# Substitutions in a minibinder against a Sulfuricurvum nucleotidyltransferase family protein

How do you cover a hydrophobic patch that has charged side chains running through it? Burying nonpolar surface is usually favorable, but taking water away from a charge is costly unless a partner replaces it. This site on a nucleotidyltransferase family protein from Sulfuricurvum sp. poses that problem, with leucine, isoleucine and tyrosine set among arginine, lysine and aspartate.

Target sequence: MTKQDVLNYLSSHKEKFQKDFGINKIGLFGSFARDQATQYSDIDLVIEMNPKSLERRIAFKKQVESDLNRSSDVGYMSTLRSFIAKEVSKDIIYV

Starting binder, 89 residues: SIEKELAESIDEEGLELAKIYIEGLKTGDVEEIKQAYEIAKKHAHIPASNFVYNALEKVLANLDKKKFSENLVKNLLRSAKRVLEKYLQ

Here is the predicted structure of the unmutated complex.
């Protein structure tokens, strides 16, 4: 599974994610975004969701993991640690 | 110890709730911490939820205090997450 496979999946589901989970923005980062993913790499996603919901974020995470058969980390842009946000913002690919 | 007490109380509902709490503590987001607290409060008769309920009560009590509460909050969240992760193993 490549960076483009993940980006195509996210792009094609963008409207559904908005309707089902209230997600307004999705970014890919980490090893997939850098074309450095291995068979053990997690899919690293950052989202904006209004209102914020633990249950919806878990449901979205599970949907992505089921559809792509790969573990994921899903975080909010607003809560990325200052250090991590600075390094990550260079690599984020928004769909 | 609290880790020992949690390990001795194995229960499918407690395991699923612990996964929810670990996820809710992961981001550090205040709204998700409040939501995890409410879930834990509702299920406080379950050992894992009772642990999270008590831990997050302290976190929320200190959340608006920028001096001590920031470091205390980080340490409490990190400790709670570590205990729950051991419970799941």
């Amino acid at each position: 599974m490549t960076k483009q496979d993940v980006l195509n999946y996210l792009s094609s589901h963008k409207e559904k994610f908005q309707k089902d989970f209230g997600i307004n923005k999705i970014g890919l980062f980490g090893s997939f975004a850098r074309d450095q993913a291995t068979q053990y790499s997690d899919i690293d996603l950052v989202i904006e969701m209004n209102p914020k919901s633990l249950e919806r974020r878990i449901a979205f995470k599970k949907q992505v993991e089921s559809d792509l058969n790969r573990s994921s980390d899903v975080g909010y842009m607003s809560t990325l640690r200052s250090f991590i946000a600075k390094e990550v913002s260079k690599d984020i690919i928004y769909v | 110890s609290i880790e020992k007490e949690l390990a001795e109380s194995i229960d499918e509902e407690g395991l699923e709730l612990a996964k929810i709490y670990i996820e809710g503590l992961k981001t550090g987001d205040v709204e998700e911490i409040k939501q995890a607290y409410e879930i834990a409060k509702k299920h406080a008769h379950i050992p894992a939820s009772n642990f999270v309920y008590n831990a997050l009560e302290k976190v929320l009590a200190n959340l608006d205090k920028k001096k001590f509460s920031e470091n205390l909050v980080k340490n409490l969240l990190r400790s709670a997450k570590r205990v729950l992760e051991k419970y799941l193993q």

The binder approaches mainly through helices 2 and 3 and the loop between them. They face a stretch of the target from Lys52 to Lys61, mostly helical, and a strand carrying Asp73 and Tyr76. All structures and binding effects here are inferred by computation, not observed in experiments. Each candidate is compared with the parent sequence, meaning the best design at that point.

## Gly24→Ala

Binder Gly24, in helix 2, only grazes target Leu54 and Arg57. Replacing it with alanine is favored by the calculation, and the substitution enters the parent sequence. The new methyl group rests against Leu54. It may fill a small gap, and alanine also generally supports a helix better than glycine does.

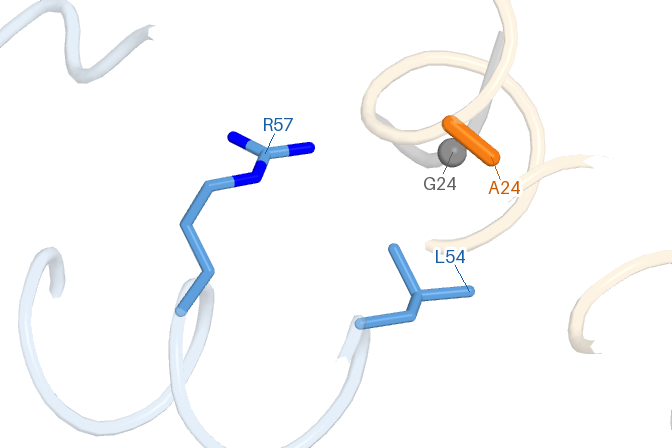
Gly24→Ala near target Leu54 and Arg57, with the old side chain in gray, the new one in orange and target residues in blue. Only one of the repeated predictions is pictured each time, with dashes for its possible hydrogen bonds; some don't hold up in repeat predictions, and the text doesn't count them.

## Phe51→Tyr

This candidate adds a hydroxyl to binder Phe51, a helix 4 residue with no persistent target contact. Predicted affinity is essentially unchanged, so phenylalanine stays. Tyrosine does not engage the target either, which probably explains the indifference.

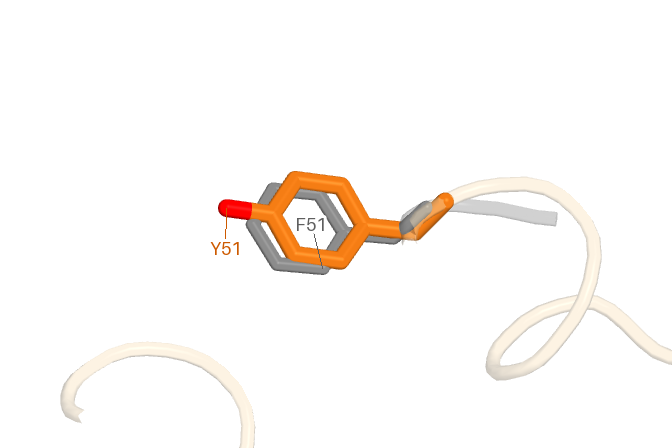
Phe51→Tyr, with no target residue near enough to be shown.

## Glu23→Lys/Glu32→Arg

Both substitutions reverse a binder charge that pairs with target Arg57. Glu23, in helix 2, also hydrogen-bonds to that arginine through its backbone and lies against target Ile58 and Lys61. Glu32, in helix 3, contacts target Leu54 and hydrogen-bonds to Tyr76.

The pair is strongly disfavored by the calculation and is dropped. No reliable bound arrangement emerges. Positive charges around Arg57 would plausibly repel it, though the two substitutions cannot be judged separately.

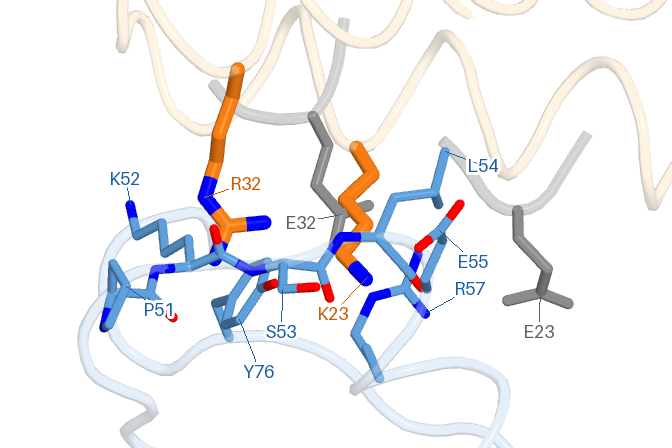
Glu23→Lys/Glu32→Arg overlaid on the parent's pose, near target residues including Leu54, Arg57 and Tyr76.

## Ala24→Leu

Leucine puts a larger hydrophobic group where binder Ala24 meets target Leu54. Predicted affinity is much lower, and alanine is retained. The binder can no longer be placed with confidence, which suggests that the space beside Leu54 is too shallow for leucine.

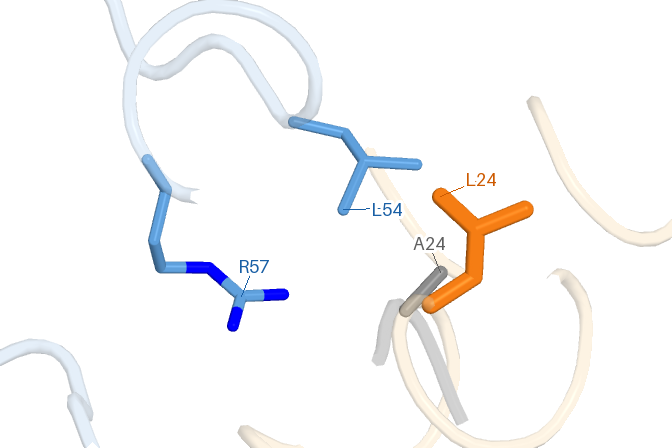
Ala24→Leu beside target Leu54 and Arg57.

## Glu32→Leu

Binder Glu32 sits against target Leu54, Arg57 and Tyr76, with a salt bridge to the arginine and a hydrogen bond to the tyrosine. Substituting leucine is expected to hurt badly, so the parent sequence stands. The calculation finds no dependable complex. Leucine offers nonpolar surface but can make neither polar interaction, and that is the likely cost.

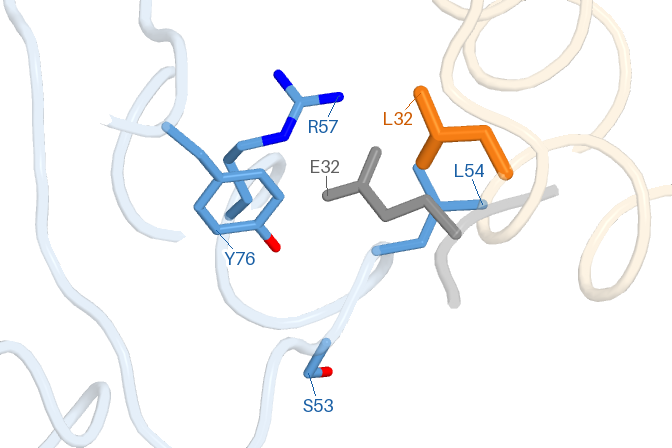
Glu32→Leu superimposed on the parent's pose, with target Ser53, Leu54, Arg57 and Tyr76.

## Ala24→Thr/Lys74→Arg

Threonine replaces the binder alanine touching target Leu54, while arginine replaces binder Lys74, which sits in helix 5 near the similarly charged target Arg81. The calculation heavily disfavors this candidate, and neither substitution is kept.

Its placement on the target is uncertain. Threonine's branched, polar side chain may fit poorly beside Leu54, and arginine preserves the like-charge pairing, but either or both could be responsible.

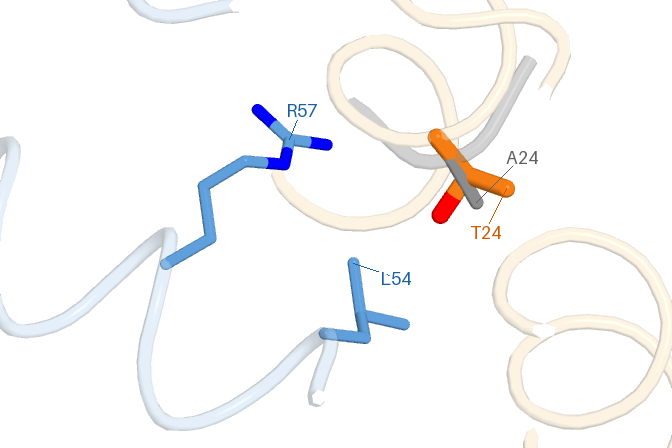
Ala24→Thr next to target Leu54 and Arg57.

## Ile10→Lys/Lys74→Asp

Binder Ile10, a loop residue without a stable target contact, becomes lysine, and binder Lys74, near target Arg81, becomes aspartate. Predicted affinity is higher, and both substitutions are carried forward.

Lys10 makes no lasting contact, and Asp74 only brushes Arg81. Relief of charge repulsion is a reasonable explanation, since it needs no close contact. However, neither substitution is tested alone, so the credit belongs to the pair.

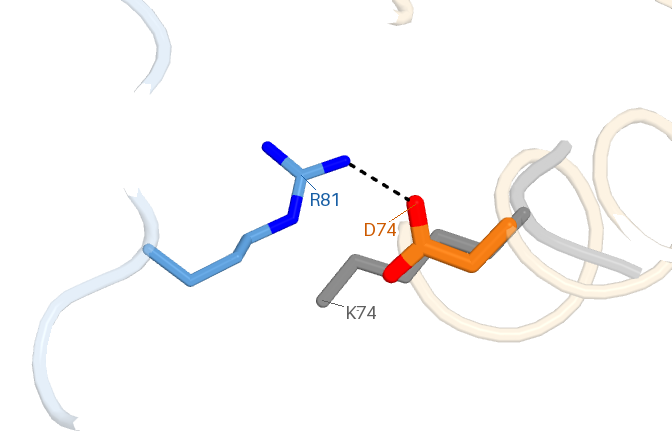
Lys74→Asp with target Arg81.

## Glu23→Asp/Glu32→Tyr

Of the binder glutamates paired with target Arg57, Glu23 is shortened, and Glu32, which also bonds to target Tyr76, becomes aromatic. Together they are expected to hurt severely and are discarded. No trustworthy pose is available to inspect. Aspartate may lack the necessary reach, while tyrosine adds bulk and removes a charge.

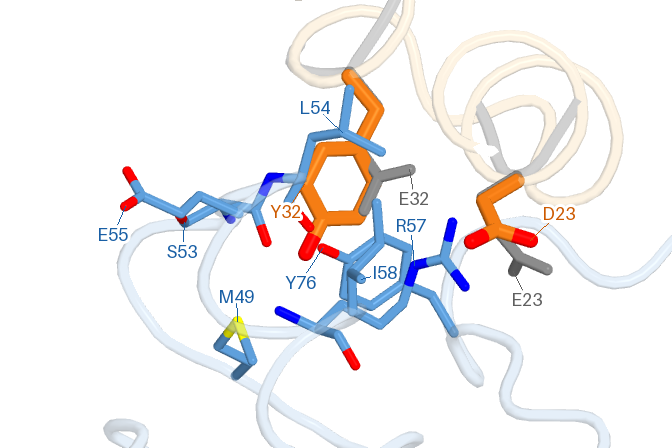
Glu23→Asp/Glu32→Tyr placed on the parent's pose, with target residues including Leu54, Arg57, Ile58 and Tyr76.

## Glu32→Phe

Here phenylalanine alone replaces binder Glu32 among target Leu54, Arg57 and Tyr76. Predicted affinity is far lower, and glutamate remains. The binding geometry is unresolved. Aromatic rings can stack on arginine or tyrosine, but that possibility apparently does not compensate for losing the carboxylate.

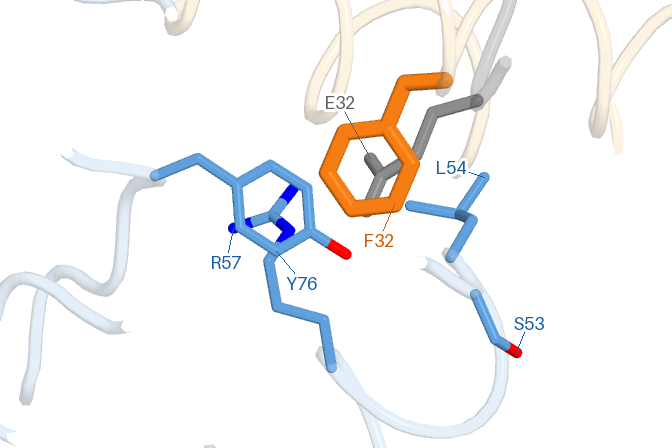
Glu32→Phe among target Ser53, Leu54, Arg57 and Tyr76.

## Thr27→Ile

Binder Thr27, in helix 2, leans on target Arg57 and Tyr76. Isoleucine keeps its branched shape but exchanges the hydroxyl for more hydrocarbon. The substitution is expected to help and joins the parent sequence.

Ile27 touches the same residues, so the gain probably reflects better packing. Both the tyrosine ring and the aliphatic part of arginine make suitable neighbors for a nonpolar side chain.

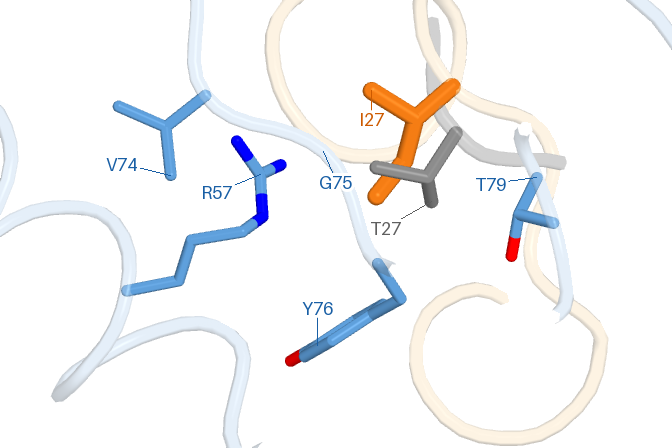
Thr27→Ile facing target Arg57, Val74, Gly75, Tyr76 and Thr79.

## Ile27→Gln/Glu32→Asp

Binder Ile27, against target Arg57 and Tyr76, becomes a polar amide, and binder Glu32, bonded to those same residues, loses a methylene. This combination is strongly disfavored by the calculation and is not adopted.

Gln27 keeps the earlier neighbors, reaches target Gly75, and hydrogen-bonds to Thr79 and the Tyr76 backbone. Asp32 retains the salt bridge and hydrogen bond but no longer packs against Arg57. These contacts do not readily explain so large a loss. Desolvating the amide or accommodating a shorter acid may cost more than the added bonds return.

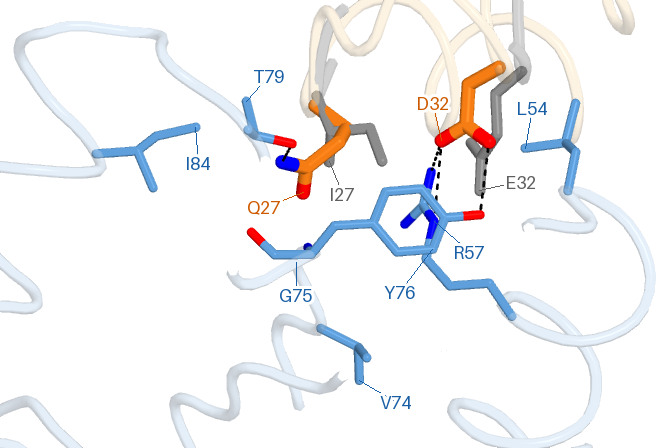
Ile27→Gln/Glu32→Asp with target residues including Leu54, Arg57, Gly75, Tyr76 and Thr79.

## Ala24→Gly

Restoring glycine removes the binder methyl group that touches target Leu54. The calculation has no clear preference, and the parent sequence keeps alanine.

Gly24 only skims Leu54 and Arg57. Elsewhere, binder Glu23 gains packing against target Arg57 and binder Gln35 against target Ser53, while Ile27 loses its contact with Tyr76. These shifts may offset one another, and alanine's earlier advantage seems to depend on the surrounding sequence.

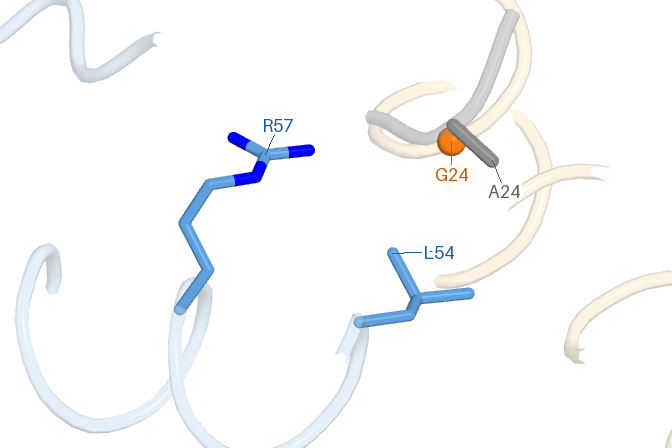
Ala24→Gly alongside target Leu54 and Arg57.

## Ala24→Trp/Ile27→Trp

Tryptophans replace binder Ala24, next to target Leu54, and binder Ile27, next to target Arg57 and Tyr76. Predicted affinity is sharply lower, leaving the parent sequence as it is. No convincing docking arrangement results. Two large rings about a helical turn apart probably crowd the interface, although this says little about tryptophan at position 27 alone.

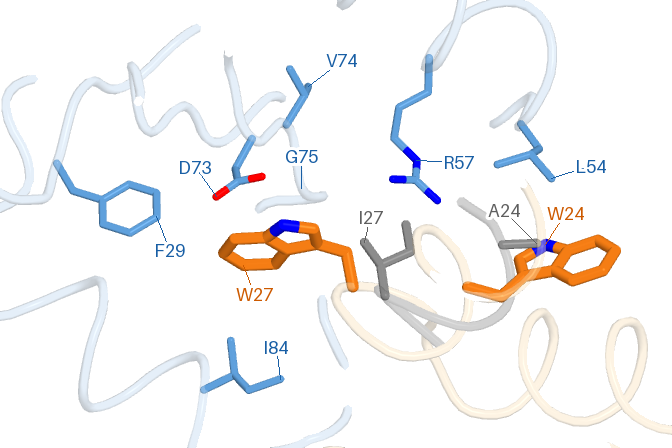
Ala24→Trp/Ile27→Trp near target residues including Leu54, Arg57, Asp73, Val74 and Gly75.

## Glu23→Asn

Binder Glu23 pairs with target Arg57 and lies along Ile58 and Lys61. Asparagine is shorter and neutral. The substitution is expected to hurt considerably and is set aside.

Asn23 still hydrogen-bonds to Arg57 and touches Ile58, but the salt bridge and Lys61 contact disappear. Binder Ile20 also loses its packing against Ile58. A hydrogen bond thus seems a poor replacement for glutamate's combination of charge and length.

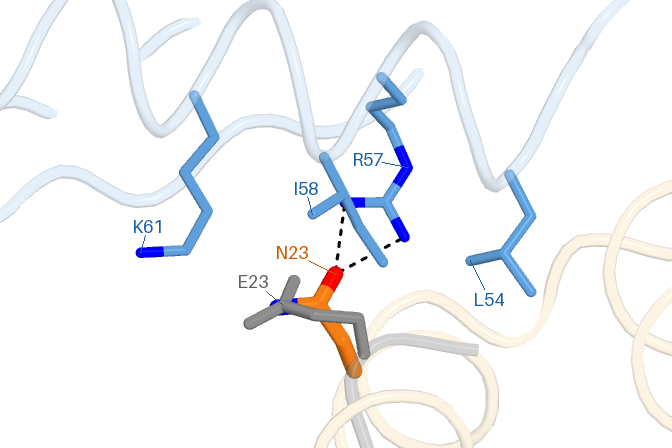
Glu23→Asn with target Leu54, Arg57, Ile58 and Lys61.

## Glu32→Asn

The same amide now replaces binder Glu32, the partner of target Arg57 and Tyr76. The calculation disfavors it by a wide margin, so glutamate stays. The modelled complex is too uncertain to assign contacts. Asparagine can form hydrogen bonds, but presumably lacks the charge and reach this position calls for.

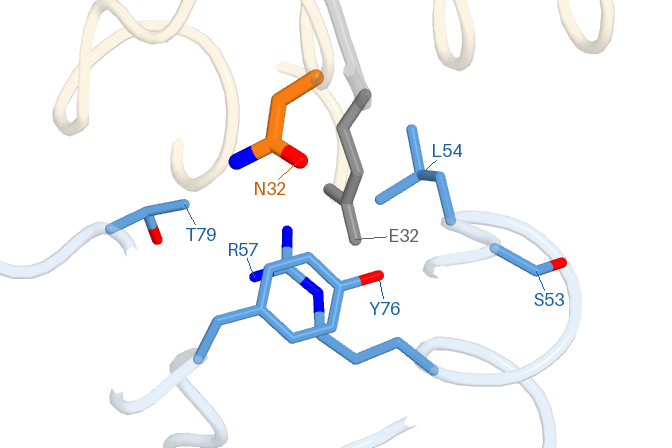
Glu32→Asn near target Ser53, Leu54, Arg57, Tyr76 and Thr79.

## Glu32→Ser

Serine puts a small hydroxyl-bearing side chain where binder Glu32 meets target Leu54, Arg57 and Tyr76. Predicted affinity is again much lower, and the substitution is not kept. The binder has no well-defined placement. Since serine is unlikely to clash, the loss points toward missing glutamate interactions.

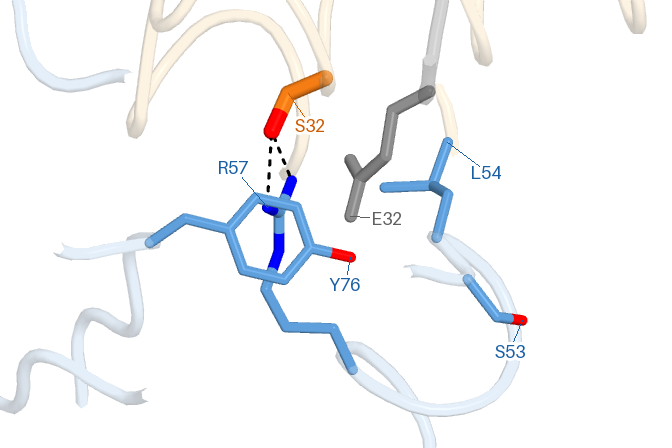
Glu32→Ser beside target Ser53, Leu54, Arg57 and Tyr76.

## Ile10→Lys/Gly24→Ala/Thr27→Ile/Lys74→Asp in the complex

The best design overall carries these four substitutions. Its predicted affinity is much higher than that of the starting binder, and its interface is modelled with confidence.

Final sequence: SIEKELAESKDEEGLELAKIYIEALKIGDVEEIKQAYEIAKKHAHIPASNFVYNALEKVLANLDKKKFSENLVDNLLRSAKRVLEKYLQ

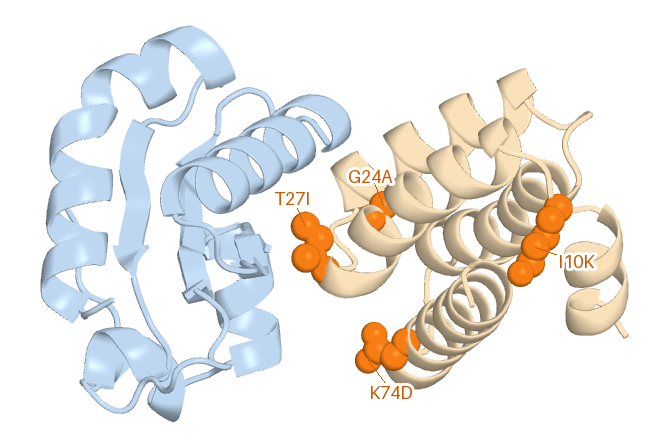
The whole final complex, with the target in pale blue, the binder in pale orange and side chains that differ from the start as orange spheres.

## What the predictions favor at this site

Above all, the predictions favor glutamates at binder positions 23 and 32, both paired with target Arg57, with Glu32 also bonding to Tyr76. Every candidate that alters either fares much worse. Leucine, phenylalanine, asparagine and serine are individually disfavored at 32, as is asparagine at 23. The evidence against aspartate or reversed charges comes only from paired substitutions.

Between those glutamates, the calculation prefers modest nonpolar side chains. Isoleucine suits position 27, against target Arg57 and Tyr76. Position 24, beside target Leu54, does best when small, with alanine or, in the final background, glycine. Aspartate at 74, near target Arg81, is favored in combination with binder Lys10.

Other binder residues complete the modelled interface but are never varied. Ile20 covers target Leu54 and Ile58, Lys26 pairs with target Asp73, and Asp29 pairs with target Lys52, which binder Glu31 also touches. Gln35 bonds to the target backbone at Lys52 and Leu54.

The predictions argue against adding bulk at position 24, giving up either glutamate's charge or length, and assuming that extra hydrogen bonds will improve a design.